The target is a polymerase beta nucleotidyltransferase domain-containing protein from Euryarchaeota, or possibly one domain of it. Its binding site runs along one face of a helix and into the neighbouring loops.

Target sequence: MDYRGVAAEFKEEILRDLGSEIEAIILYGSVARGEENRESDIDIFVLVKNKRGEIYDRISRIRTRTDLKHSTLISLFVVDEKEFKEYMKLGSPFLTKVLREGVLLYGNEEFRKICKSIA

The starting design is an 89-residue minibinder: MRRLRGALSPEERRRLNREVEEILRSDSPSVREKARSVGEKVREAFVGRLRGGRFVEEVERLFEDGPQAAVLYPLVRFAVRLLRRLRRQ

Backbone model:
């Protein structure tokens, strides 16, 4: 299974377990650009509604299962709406690159509203 | 060269021990025991005493008992790099 396929499986499992908490899942980095090699991480950005309770640990549990199953290295970056808006307001070069170069695996209506408001 | 494929190099042993030690700074005895157990399973897999499928199964079981997956992930990352080498054999 290629790295994009692994990213798609990871996205589906996150949505199955946590769908109401997820606003966006974006594949970025070398895999998104088609420049990966065997040693590449699979870089995944996840926008959640709120970083509360055990949300990060639940996502990381799915990452562990996926990585062990496929011998992959998923690199997670998880932020909530408040952090995302703040980082974009400050002009985060990293998040700008994620949004420009990334492959949107999932996005809900709230994510689309947020992206339009940042313009 | 191939005889050493399943053995940890001294550098790899030091890195594994560092990851375990960072987790051992946790006050949770349960997390410390899980970290030690993962380290032992990694070592067993390297010497061929624990097969890949059993390794995955046993490591996943250690994560079922609570919200420590994020804390233990550095050991999973190390284990995945090991699995990549073992599967090339």
């Amino acid at each position: 299974m290629d790295y994009r396929g692994v990213a798609a499986e990871f996205k589906e499992e996150i949505l199955r377990d946590l769908g109401s908490e997820i606003e966006a899942i974006i594949l970025y980095g070398s895999v998104a650009r088609g420049e990966e090699n065997r040693e590449s991480d699979i870089d995944i950005f996840v926008l959640v509604k709120n970083k509360r309770g055990e949300i990060y640990d639940r996502i990381s549990r799915i990452r562990t299962r996926t990585d062990l199953k496929h011998s992959t290295l998923i690199s997670l970056f998880v932020v909530d709406e408040k952090e995302f808006k703040e980082y974009m307001k400050l002009g985060s070069p990293f998040l700008t690159k994620v949004l420009r170069e990334g492959v949107l695996l999932y996005g809900n209506e709230e994510f689309r509203k947020i992206c339009k408001s940042i313009a | 060269m191939r005889r050493l494929r399943g053995a940890l190099s001294p550098e790899e042993r030091r890195r594994l021990n560092r990851e375990v030690e960072e987790i051992l700074r946790s006050d949770s005895p349960s997390v410390r025991e899980k970290a030690r157990s993962v380290g032992e399973k990694v070592r067993e897999a390297f010497v061929g005493r624990l097969r890949g499928g059993r390794f995955v199964e046993e490591v996943e079981r250690l994560f079922e008992d609570g919200p420590q997956a994020a804390v233990l992930y550095p050991l999973v990352r190390f284990a995945v790099r090991l699995l990549r080498r073992l599967r090339r054999q």

The structures and binding effects described here are computed, so however reasonable they look, they are not measurements. Each mutant alters the binder and is compared with the baseline, the best design up to that point.

F63R changes a phenylalanine in binder helix 3 that rests on target Thr64 and makes a backbone hydrogen bond to target Arg61. Predicted affinity falls sharply. No reliable binding pose emerges, probably because a charged chain replaces the ring's nonpolar packing poorly.

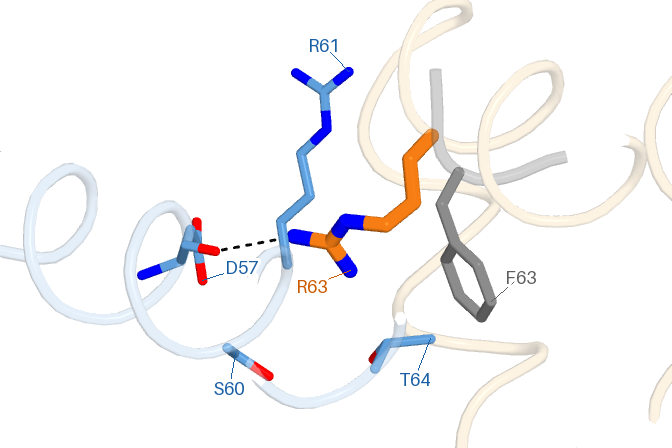
F63R beside target Arg61 and Thr64, with the old side chain gray, the new one orange and target residues blue. Throughout, dashed lines are the polar contacts of just the one model drawn; only those that persist from model to model count as bonds in the text.

V76Q replaces a valine in binder helix 4 that lies against target Thr64 and Leu68. The mutant scores far below the baseline. Its placement is uncertain, suggesting that a longer, polar side chain does not fit this largely nonpolar patch.

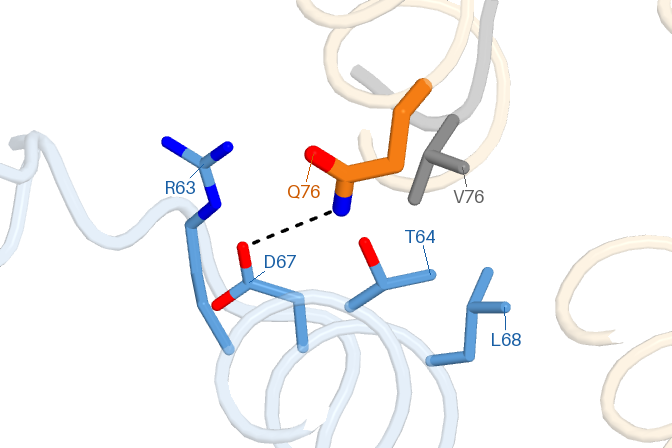
V76Q with target Thr64, Asp67 and Leu68.

Y73F removes the hydroxyl from a helix 4 tyrosine that packs against target Arg63 and Asp67 and hydrogen-bonds to the latter. The predicted loss is large, and the complex is no longer well defined. Since the ring remains, the hydroxyl's bond is the likely missing piece.

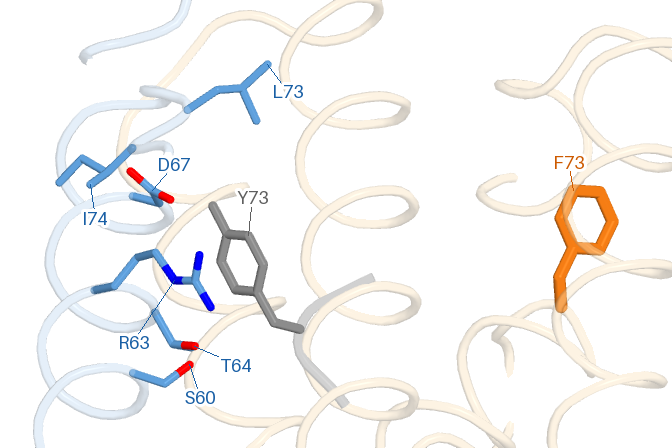
Y73F laid onto the baseline pose, near target Arg63 and Asp67.

Q68G removes a side chain from the loop before helix 4, where the binder's backbone hydrogen-bonds to target Asp57. Predicted affinity rises, and this mutant becomes the baseline. Glycine keeps the bond, and its conformational freedom may let the loop turn with less strain.

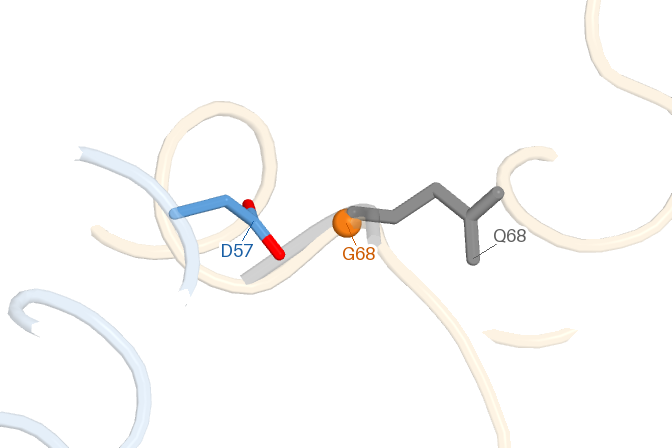
Q68G next to target Asp57.

G52P puts proline in helix 3, at a glycine with no lasting target contact. It scores above the baseline and is carried forward. Proline makes no stable contact either, and binder Phe63 loses its packing against target Arg61. The contacts do not explain the gain, though proline may stiffen the local backbone.

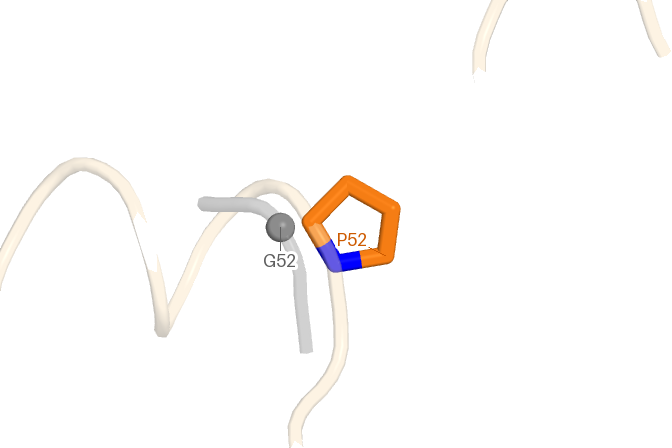
G52P, with no target residue near enough to draw.

R77L exchanges a helix 4 arginine that leans on target Leu73 for leucine. Predicted affinity is much lower, with no dependable pose. Although its partner is nonpolar, the position seems to need arginine's reach or charge; in the starting design it also forms a salt bridge with target Asp41.

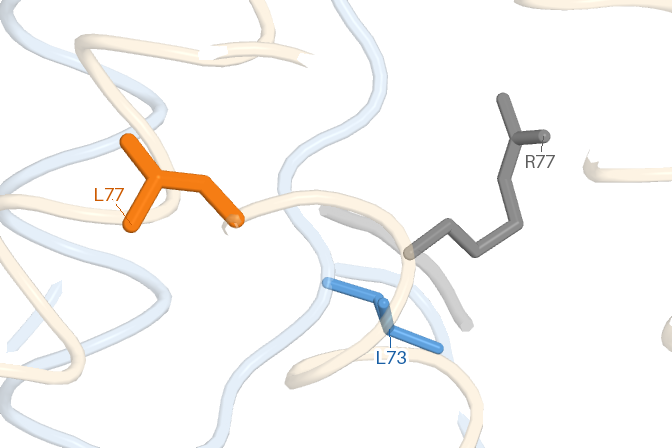
R77L superimposed on the baseline pose beside target Leu73.

A70M/V76P alters two helix 4 residues. Binder Ala70 touches target Tyr56 and bonds through its backbone to target Asp57, while binder Val76 covers target Thr64 and Leu68. The pair is far inferior by the score and cannot be placed with confidence. Proline probably disrupts the helix and methionine may be too bulky, but their effects cannot be separated.

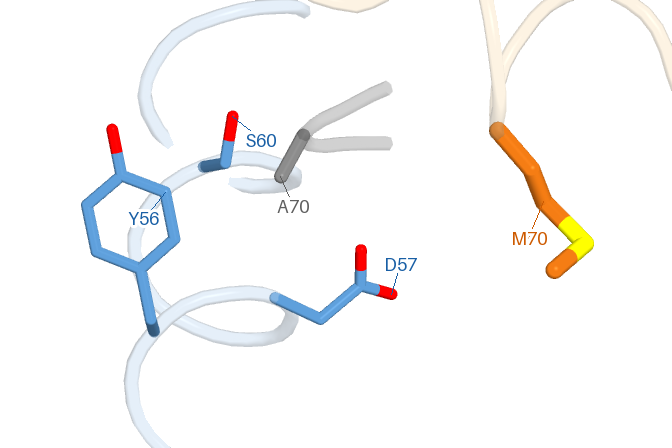
A70M laid onto the baseline pose, with target Tyr56, Asp57 and Ser60.

A69V enlarges an alanine at the start of helix 4 that nestles against target Ser60 and Arg61 and makes a backbone hydrogen bond to target Asp57. The result is a predicted loss. Valine keeps the bond and the contact with target Arg61 but loses target Ser60, as though its branched side chain cannot sit as closely.

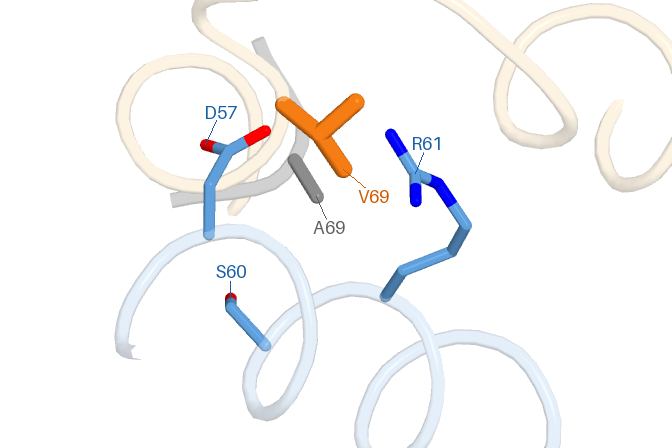
A69V among target Asp57, Ser60 and Arg61.

Y73R replaces the tyrosine that contacts target Arg63 and Asp67 and, in this baseline, also hydrogen-bonds to the backbone of target Ile74. Predicted affinity falls steeply, and no convincing pose remains. Arginine could in principle pair with the aspartate, but it probably cannot reproduce a hydroxyl held on a rigid ring.

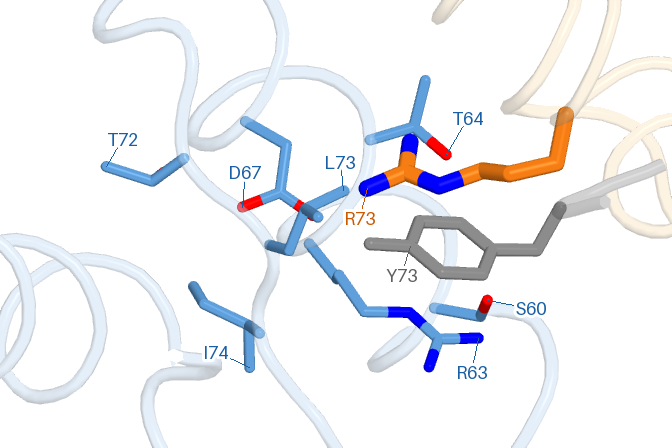
Y73R overlaid on the baseline pose, near target Arg63, Asp67 and Ile74.

G68S adds a small side chain to the loop glycine whose backbone bonds to target Asp57. This mutant scores below the baseline. The bond survives, and binder Pro67 even gains a contact with that aspartate. With glycine ahead of both serine and glutamine, backbone geometry is a likelier explanation than contacts.

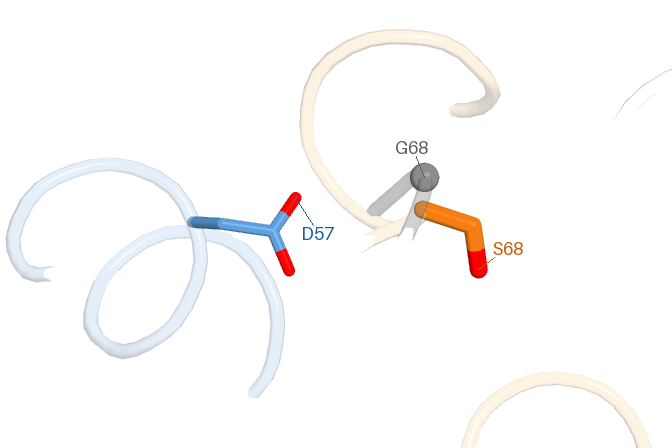
G68S beside target Asp57.

A69R puts a long, charged residue in place of the alanine seated among target Asp57, Ser60 and Arg61. A large predicted loss follows, leaving the binding mode unresolved. Taken with the valine result, this suggests a tight space, and repulsion from target Arg61 may add to the cost.

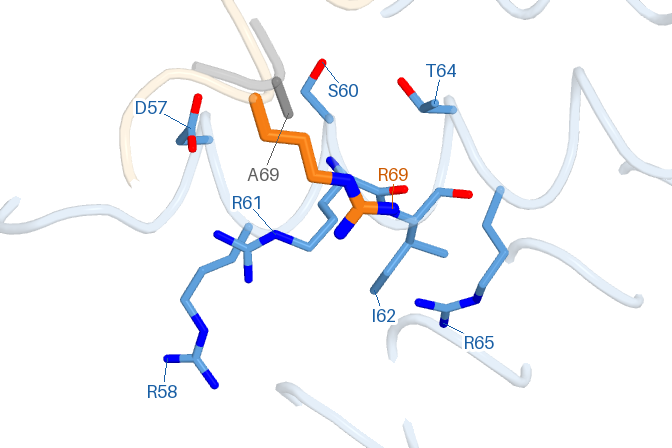
A69R laid onto the baseline pose, with target Asp57, Ser60 and Arg61.

V59D introduces an acid where a helix 3 valine meets target Leu68. By the score it is far inferior, and it has no trustworthy pose. Burying a carboxylate against leucine would shed water without supplying a polar partner, which may account for the result.

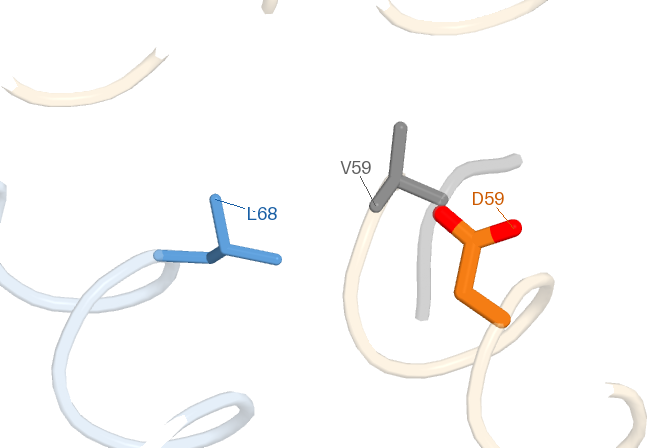
V59D facing target Leu68.

F63M/G66E changes both the phenylalanine on target Thr64 and a loop glycine whose backbone bonds to target Arg61. Predicted affinity is lower. Methionine still rests on the threonine, but glutamate loses the bond and only grazes target Asp57 and Arg61. The lost bond is a plausible cause, although neither mutation is tested alone.

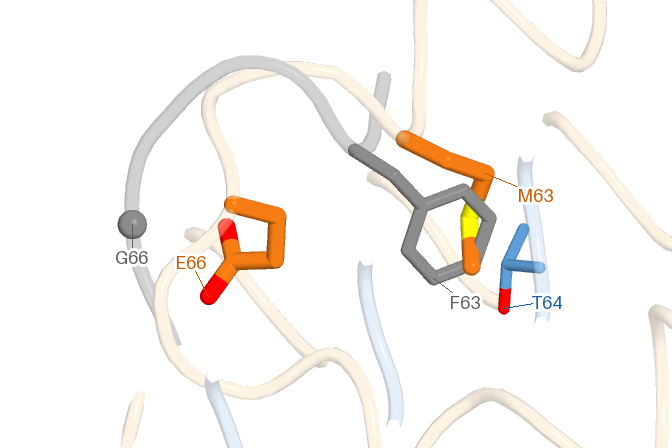
F63M/G66E with target Thr64.

R84L replaces a helix 4 arginine with several target partners: a salt bridge to Glu39, hydrogen bonds to Tyr3 and the Ser71 backbone, and packing against Leu73. The mutant scores far below the baseline. Its pose is unreliable, presumably because leucine's side chain can supply none of those polar links.

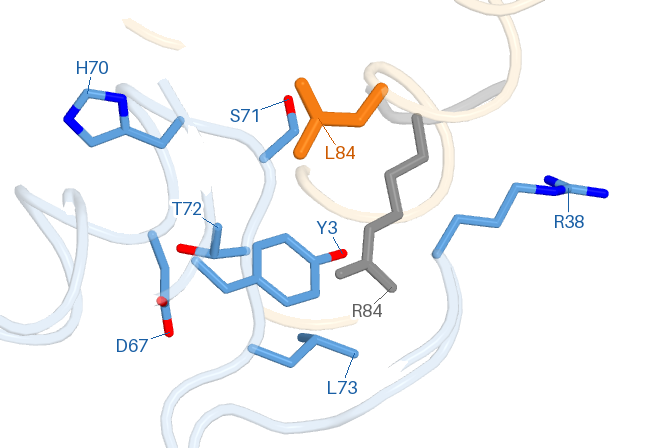
R84L overlaid on the baseline pose, near target Tyr3, Ser71 and Leu73.

L83V/R88E shortens a helix 4 leucine that touches target Leu68 and reverses the charge of an arginine lying against target Arg38. Predicted affinity is essentially unchanged, so neither mutation is kept. Glutamate forms a salt bridge with target Arg38, and binder Arg77 gains one with target Asp41, but valine leaves the target leucine and only brushes target Ser71. Better charge pairing may offset poorer packing, or both may matter little.

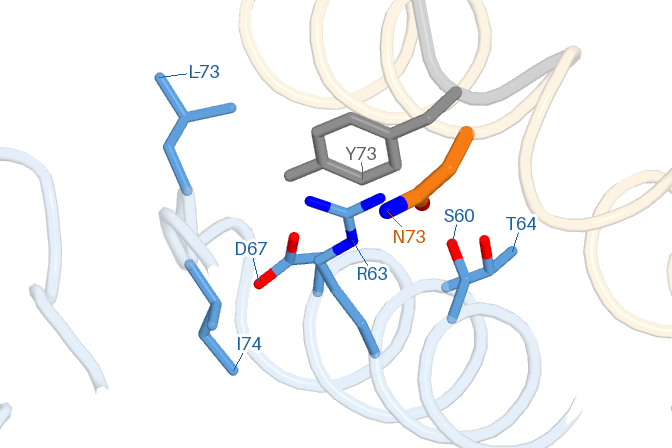
L83V/R88E with target Arg38, Glu39, Leu68 and Ser71.

E60A trims a helix 3 glutamate that lies against target Leu68. It scores about level with the baseline, which stays in place. Alanine hardly reaches the leucine, suggesting that glutamate brings little net benefit here.

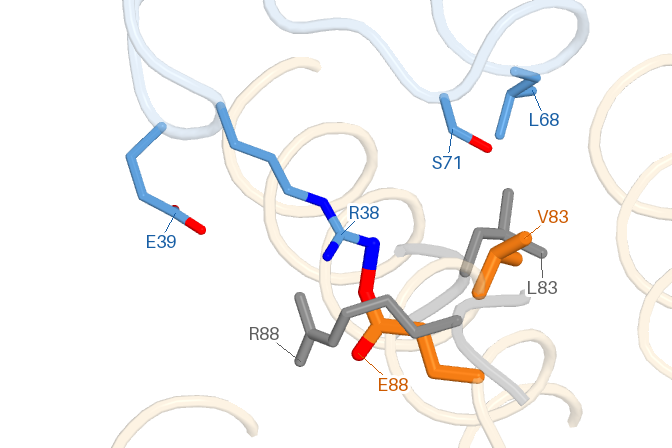
E60A near target Arg65, Leu68 and Lys69.

F46G/E60V changes that same glutamate along with a helix 2 phenylalanine that has no persistent target contact. The pair gives a predicted gain and becomes the baseline. Valine packs against both Arg65 and Leu68 of the target, while glycine makes no steady contact. Valine may offer nonpolar surface that alanine lacks, but a contribution from F46G cannot be excluded.

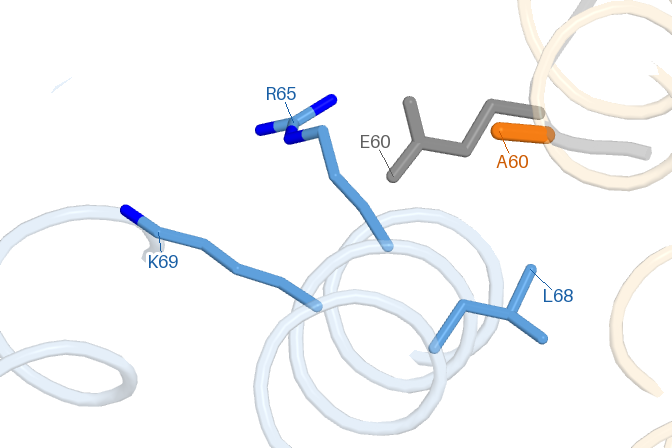
E60A near target Arg65, Leu68 and Lys69.



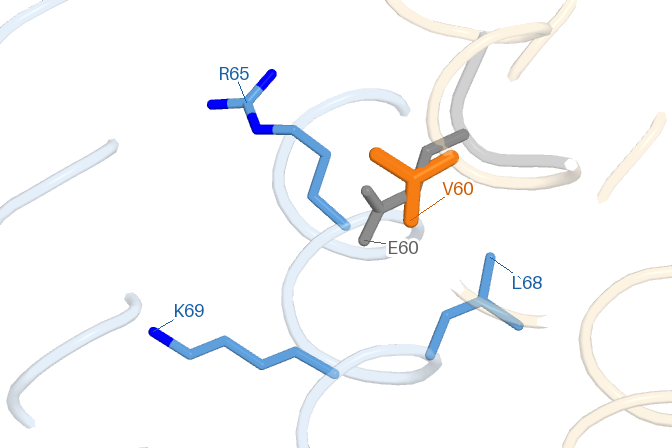
E60V near target Arg65, Leu68 and Lys69.

The best design overall carries F46G/G52P/E60V/Q68G, has a confidently modelled interface and scores far above the start: MRRLRGALSPEERRRLNREVEEILRSDSPSVREKARSVGEKVREAGVGRLRPGRFVEEVVRLFEDGPGAAVLYPLVRFAVRLLRRLRRQ

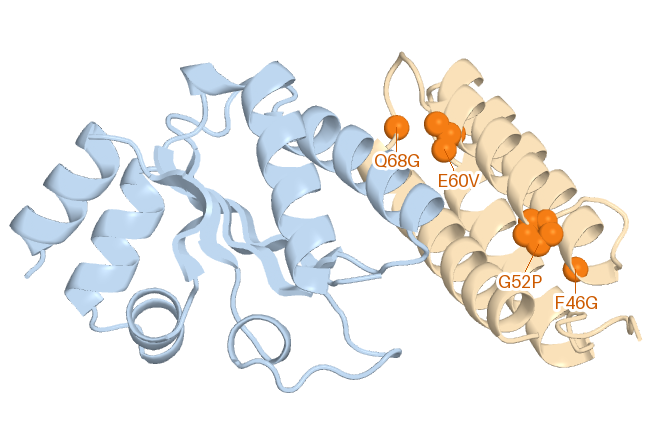
The whole final complex, with the target pale blue, the binder pale orange and side chains that differ from the start as orange spheres.

The predictions favor a binder that lays nonpolar side chains over target Thr64 and Leu68 and places specific polar groups around them. Binder Val59, Phe63 and Val76 carry the nonpolar centre, where the charged or polar replacements tried are very costly. Valine also appears to suit binder position 60, though the evidence comes from a double mutant. Binder Tyr73 needs its ring-mounted hydroxyl for target Asp67. Arginine is favored over leucine at binder positions 77 and 84, which both lie against target Leu73, with the latter also reaching target Glu39 and the backbone of target Ser40 and Ser71. Binder Val56, Val80, Arg81 and Arg87 make contacts too, but are untested.

Near target Asp57 and Arg61, the modelled hydrogen bonds come from the binder's backbone, and small residues are favored: glycine at 68, alanine at 69 and, less certainly, glycine at 66 and alanine at 70. Proline helps at binder position 52, away from the interface, but is probably best kept out of the middle of helix 4. The predictions argue against crowding the turn into that helix, burying charge in the nonpolar centre, or trading the polar anchors for purely hydrophobic side chains.